Mutating a nanobody against a thioredoxin-like protein

A tyrosine on a loop is the most distinctive residue of this site on a thioredoxin-like fold domain-containing protein from Spirochaetota. The surface also takes in a largely hydrophobic strand, a loop bearing methionine and proline, and a helix that presents a valine and an aspartate.

Target sequence: MKIEIIGYKDALQSSLYKAVKKAIIKKRIIAGIEIIPESKKPANYYHSATPALYINGTLICSGMVPQAAVLEDAL

Starting nanobody sequence: EVQLVESGGGVVQPGGSLRLSCVASRITISSRAMAWYRQTPGNQRDWLATIFKSGVTVYADSVKGRFTVSRDNAKNTVYLQMNSLRPEDTALYYCRDQKRDYWGQGTLVTVSS

All structures and binding outcomes here were computed, and none was measured. Residues are numbered sequentially along each chain, not by an antibody scheme. Every mutation was in the nanobody, and each variant was built on and compared with the template, meaning the best design up to that point. The first template was the starting nanobody, which had no reliable placement on the target.

Mutating Ser54 to Arg in CDR2 left predicted binding about the same. The nanobody found no definite position with either the small hydroxyl or the long, positively charged side chain, so there were no trustworthy contacts to compare. Serine stayed.

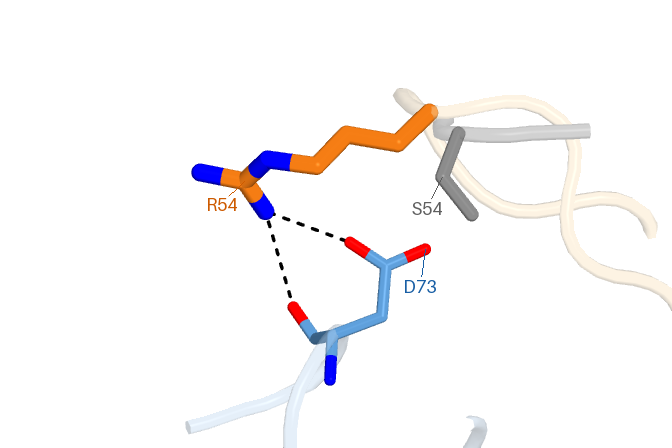
Ser54 to Arg is shown with target Asp73, with the old side chain in gray, the new one in orange and the target residue in blue. Only one of the repeated predictions is pictured each time, with dashes for its possible hydrogen bonds; the description keeps to bonds found in a majority of the models.

The next variant combined Phe52 to Tyr and Val56 to Ala in CDR2 with Lys99 to Arg in CDR3, and was a poorer predicted binder. It added a hydroxyl to one side chain, trimmed another and kept the charge of the third. Neither design docked convincingly, so contacts could not explain the decline.

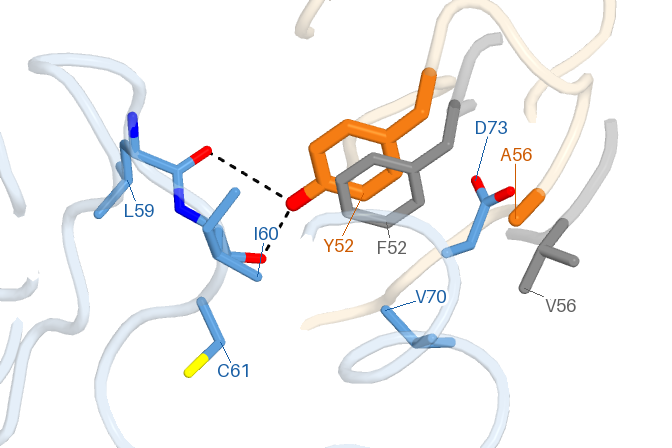
Phe52 to Tyr and Val56 to Ala are shown with target Leu59, Ile60, Cys61, Val70 and Asp73.

Ser54 to Asn gave a far better predicted binder. The nanobody now took up a definite position, with Asn54 resting against Asp73 on the target helix and hydrogen bonding to it. An amide can donate to a carboxylate and reaches farther than a serine hydroxyl, which may have helped settle CDR2. This variant became the template.

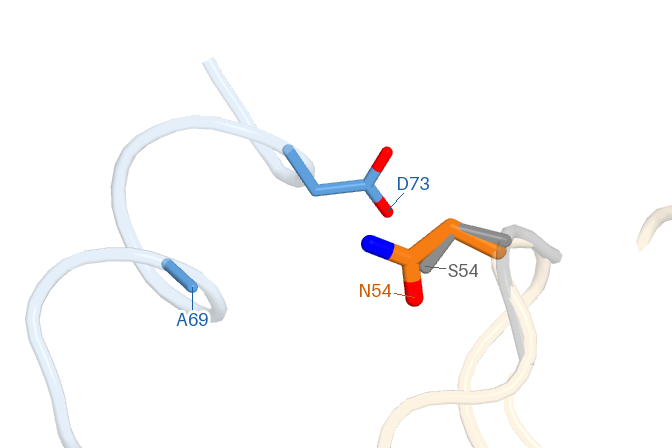
Ser54 to Asn is shown with target Ala69 and Asp73.

With Lys99 to Thr, the design became a much poorer predicted binder. The lysine had lain against Thr58 of the target strand, and with threonine the complex was no longer well defined. A short, branched side chain perhaps could not replace the lysine's flexible stem in this particular background.

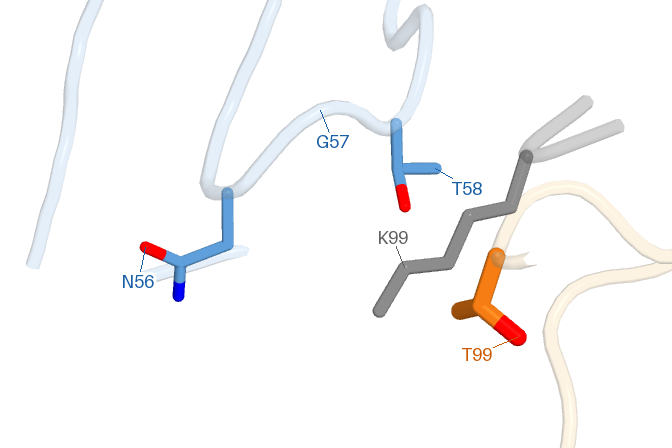
Lys99 to Thr is shown with target Asn56, Gly57 and Thr58.

Gln98 to Trp, also in CDR3, made a far poorer predicted binder. Gln98 had packed against target Leu59, and their backbones had shared a hydrogen bond. Tryptophan has the same backbone groups, yet the variant could not be placed reliably, suggesting that the side chain helped determine whether the loop could meet the strand.

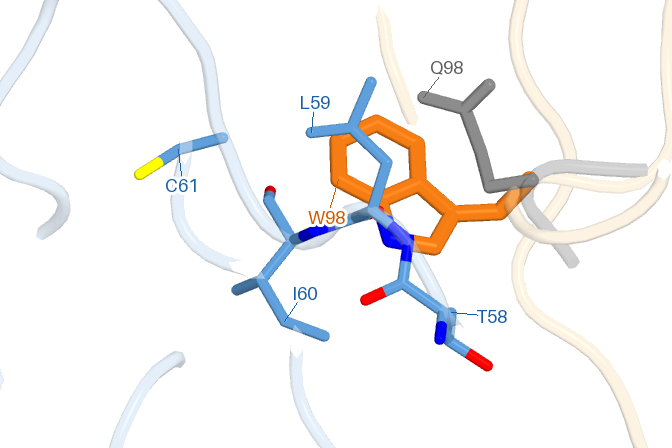
Gln98 to Trp is laid onto the template's pose, with target Thr58, Leu59, Ile60 and Cys61.

Phe52 to Lys, Asn54 to His and Lys99 to Leu together produced a much poorer predicted binder. In the template, Phe52 had covered target Ile60 and Val70, Asn54 had bonded to target Asp73, and Lys99 had met target Thr58. No dependable arrangement survived. Putting a charge on a hydrophobic patch was a plausible cause, though it was not tested alone.

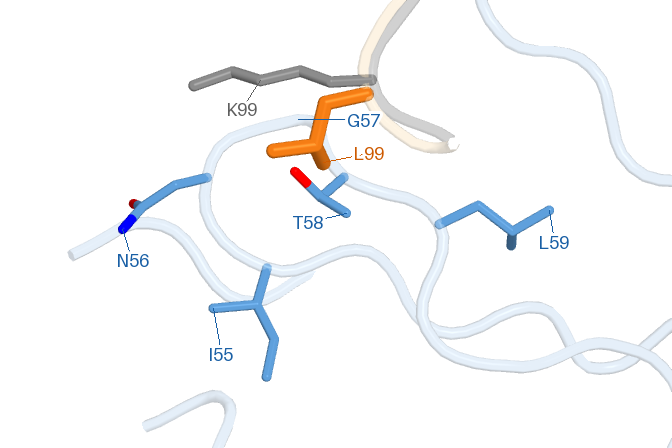
Lys99 to Leu is laid onto the template's pose, with target Ile55 through Leu59.

Changing Asp101 to Pro in CDR3 yielded a poorer predicted binder. The aspartate had only grazed target Asn44 and Tyr46, and the proline kept just a faint contact with Asn44. So small a difference hardly explained the result, although proline also removes a charge and restricts the backbone.

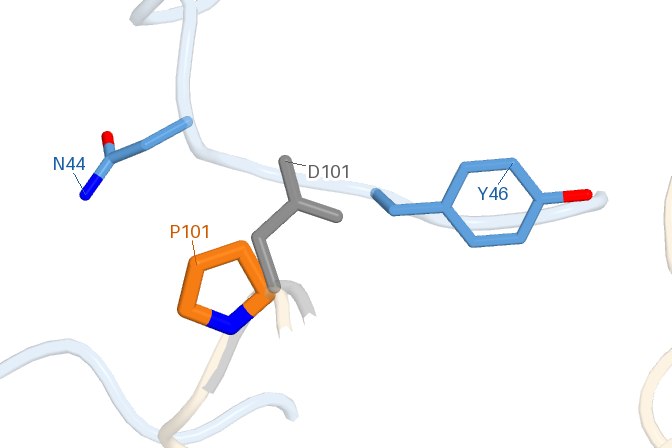
Asp101 to Pro is shown with target Asn44 and Tyr46.

A variant carrying Val56 to Asn, Gln98 to Met and Asp101 to Ser was a far poorer predicted binder. Val56 had sat against target Val70, Gln98 had paired with target Leu59, and Asp101 had brushed the target's tyrosine loop. The docking became uncertain, possibly because of a polar amide facing the valine or a disturbed strand pairing, but the effects could not be separated.

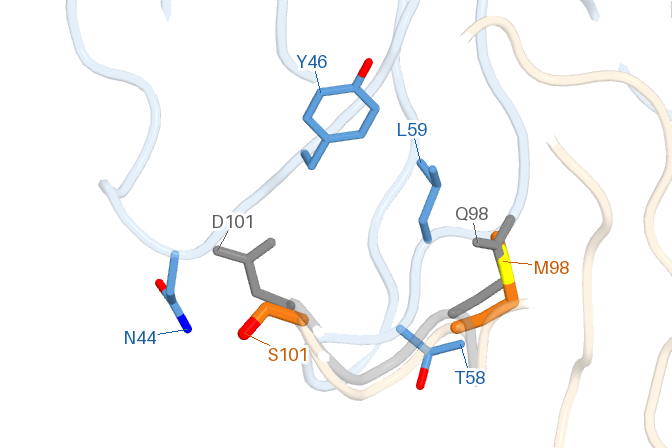
Gln98 to Met and Asp101 to Ser are laid onto the template's pose, with target Asn44, Tyr46, Thr58 and Leu59.

Val58 to Leu in CDR2, joined by Lys99 to Thr and Asp101 to Pro, gave a better predicted binder. Where Val58 had scarcely reached target Val70, the longer leucine lay against target Cys61, Met64 and Pro66, a nonpolar surface that suits it. Thr99 maintained the packing with target Thr58, and Pro101 settled against target Asn44. Since both CDR3 mutations had hurt on their own, leucine was the likeliest source of the gain, though it was never tested alone and the three may have cooperated. All three passed into the template.

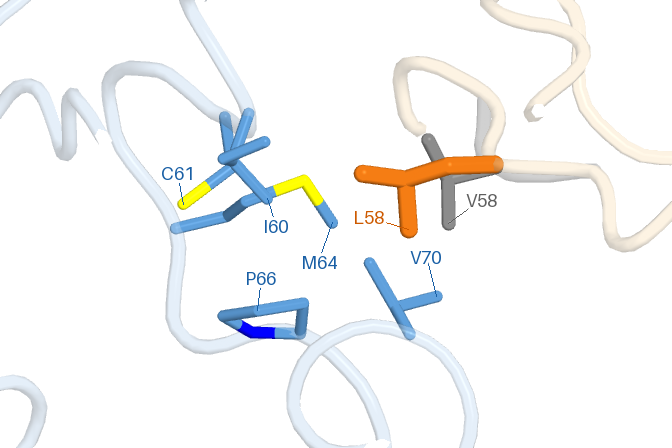
Val58 to Leu is shown with target Ile60, Cys61, Met64, Pro66 and Val70.

Next came Phe52 to Ile, Tyr59 to Phe and Arg96 to Leu, and the result was a much poorer predicted binder. Ile52 met target Ala74 instead of Ile60 and Val70. Leu96 made no lasting contact, whereas the arginine had hydrogen bonded to the backbone of target Tyr46, something a leucine side chain cannot do. Nanobody position 59 skimmed target Met64 with either ring.

The interface also shifted. Nanobody Ala33 came against target Thr58, and nanobody Trp47 against target Cys61 and Ser62, while Asn54 lost target Asp73 and Leu58 lost target Cys61. Removing both the aromatic ring at 52 and the arginine probably let the nanobody slide.

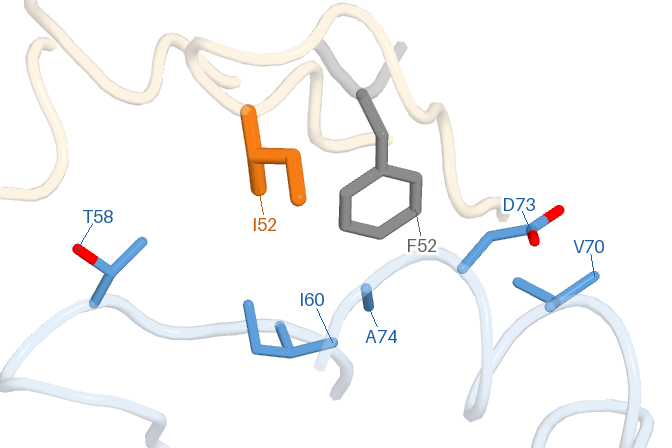
Phe52 to Ile is shown with target Thr58, Ile60, Val70, Asp73 and Ala74.

Combining Asn54 to Ser, Gln98 to Leu and Pro101 to Asp made a far poorer predicted binder. The replaced residues had engaged target Asp73, Leu59 and Asn44, respectively, and the variant had no settled orientation. Two mutations restored starting residues, while the third removed the glutamine. The earlier tryptophan result cast suspicion on that loss without proving it responsible.

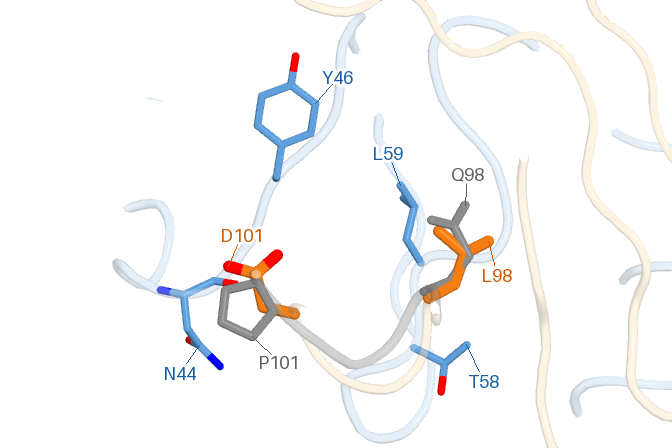
Gln98 to Leu and Pro101 to Asp are laid onto the template's pose, with target Asn44, Tyr46, Thr58 and Leu59.

Ile29 to Val in CDR1 made neither a better nor a poorer predicted binder. Neither residue touched the target consistently, so shortening the side chain by a carbon presumably mattered little to the interface. The template kept isoleucine.

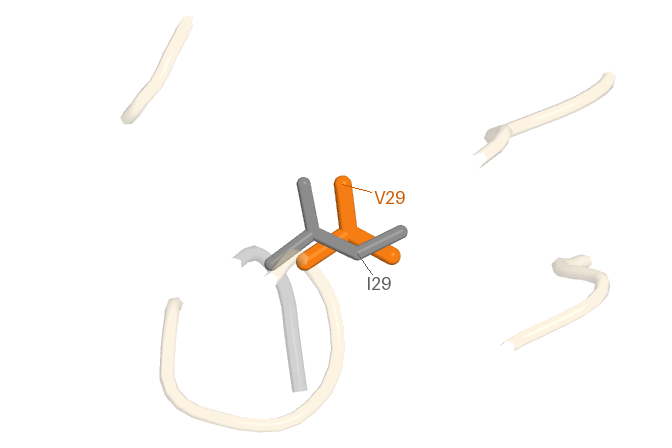
Ile29 to Val is shown with no target residue close enough to draw.

On its own, Gln98 to Met resulted in a much poorer predicted binder. The template's pairing with target Leu59 gave way to an ill-defined complex. Methionine is close to glutamine in size, so bulk alone could not account for both this and the tryptophan result. The polar amide may have supported the shape of CDR3, although the contacts did not show how.

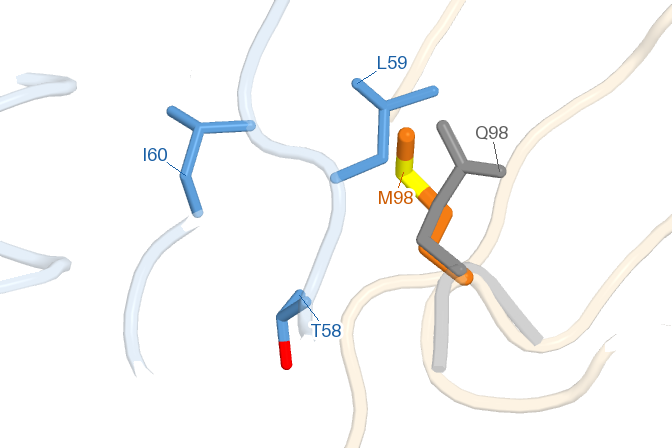
Gln98 to Met is laid onto the template's pose, with target Thr58, Leu59 and Ile60.

After Asn54 to Trp, predicted binding was essentially unchanged. Tryptophan still lay against target Asp73, now hydrogen bonding through its backbone. Nanobody Phe52 gained contact with that aspartate, and Val56 with both it and target Val70, but Thr99 parted from target Thr58. Gains at the helix may have offset the loss at the strand, and the mutation was not kept.

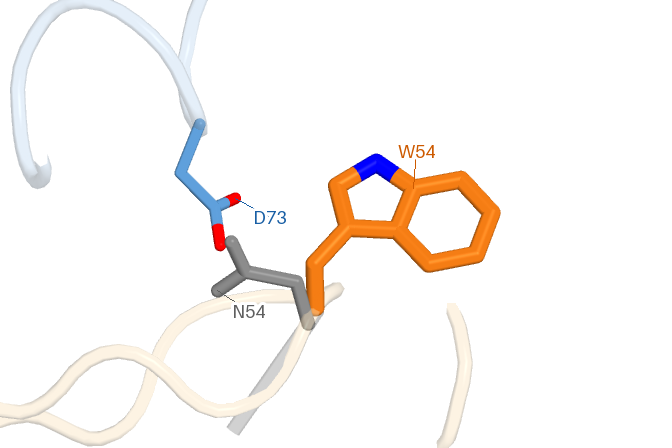
Asn54 to Trp is shown with target Asp73.

The variant with Lys53 to Arg, Leu58 to Asn and Gln98 to Phe was a far poorer predicted binder. Lys53 had made only glancing contact with target Asp73, but Leu58 had covered the nonpolar patch and Gln98 had held the target strand. No credible docking remained. Either making position 58 polar or replacing the glutamine could have been enough.

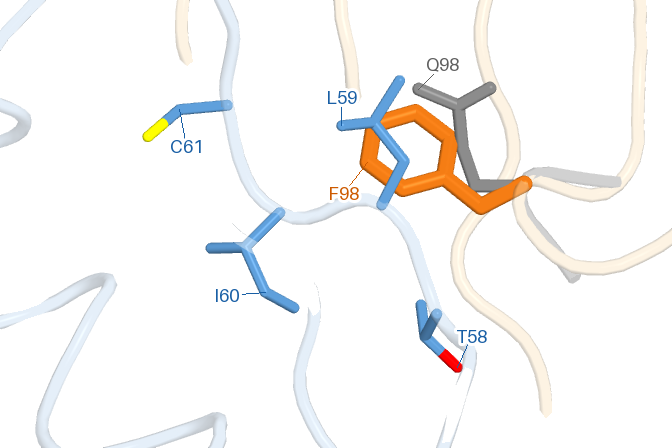
Gln98 to Phe is laid onto the template's pose, with target Thr58, Leu59, Ile60 and Cys61.

Reverting Asn54 to Ser by itself gave a better predicted binder, and the mutation was kept. Serine preserved the hydrogen bond to target Asp73 without packing against it, while nanobody Val56 gained contact with that aspartate and Leu58 with target Val70. Asparagine had been much the better choice in the starting background. With the mutations at 58, 99 and 101 in place, the smaller residue may have let CDR2 sit closer to the helix.

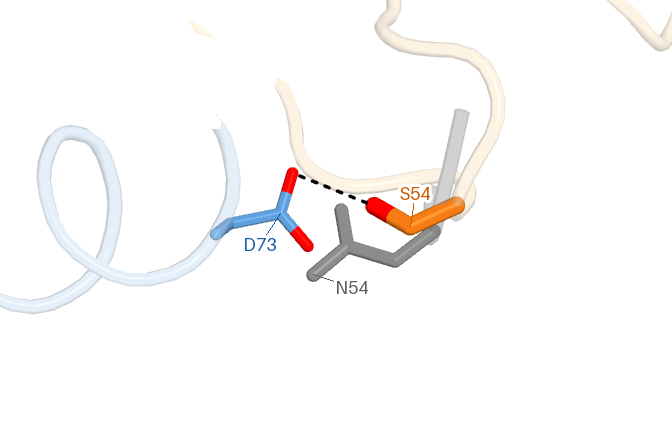
Asn54 to Ser is shown with target Asp73.

That variant was the best overall and a far better predicted binder than the start, with a confidently modelled interface. It differed from the starting nanobody only by Val58 to Leu, Lys99 to Thr and Asp101 to Pro.

Final nanobody sequence: EVQLVESGGGVVQPGGSLRLSCVASRITISSRAMAWYRQTPGNQRDWLATIFKSGVTLYADSVKGRFTVSRDNAKNTVYLQMNSLRPEDTALYYCRDQTRPYWGQGTLVTVSS

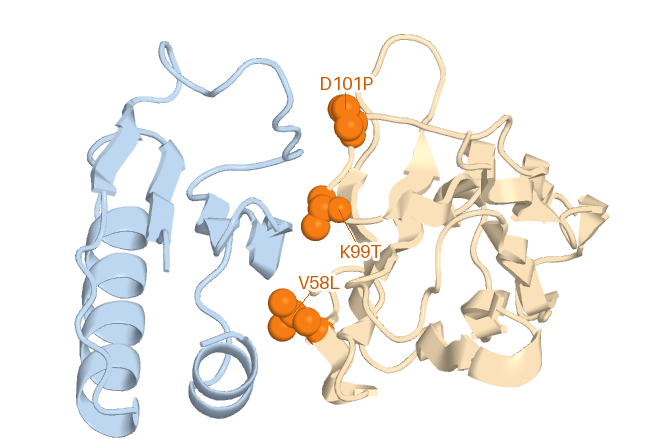
The final complex is shown with the target in pale blue, the nanobody in pale orange and the side chains that differ from the start as orange spheres.

Overall, the predictions favored a binder that covered this target's nonpolar surface with CDR2, using phenylalanine at 52 over target Ile60 and Val70, and leucine at 58 across target Cys61, Met64, Pro66 and Val70. Beside these, they favored a hydrogen bond from position 54 to target Asp73, best supplied by serine in the final background, with Val56 packing alongside. In CDR3 they favored glutamine at 98, paired backbone to backbone with target Leu59, and arginine at 96, bonded to the backbone of target Tyr46. Thr99, against target Thr58, and Pro101 were favored only when they came together with Leu58.

The nanobody framework carried the rest of the modelled interface, though no mutation tested it. Its Tyr37, Arg45 and Trp103 surrounded target Tyr46, its Gln44 and Trp47 hydrogen bonded with target Ser48, and Trp47 also lay against target Met64. The predictions argued most clearly against a hydrophobic replacement for Gln98. Less directly, because the mutations came in groups, they argued against giving up Phe52 or Arg96 and against making position 56 or 58 polar.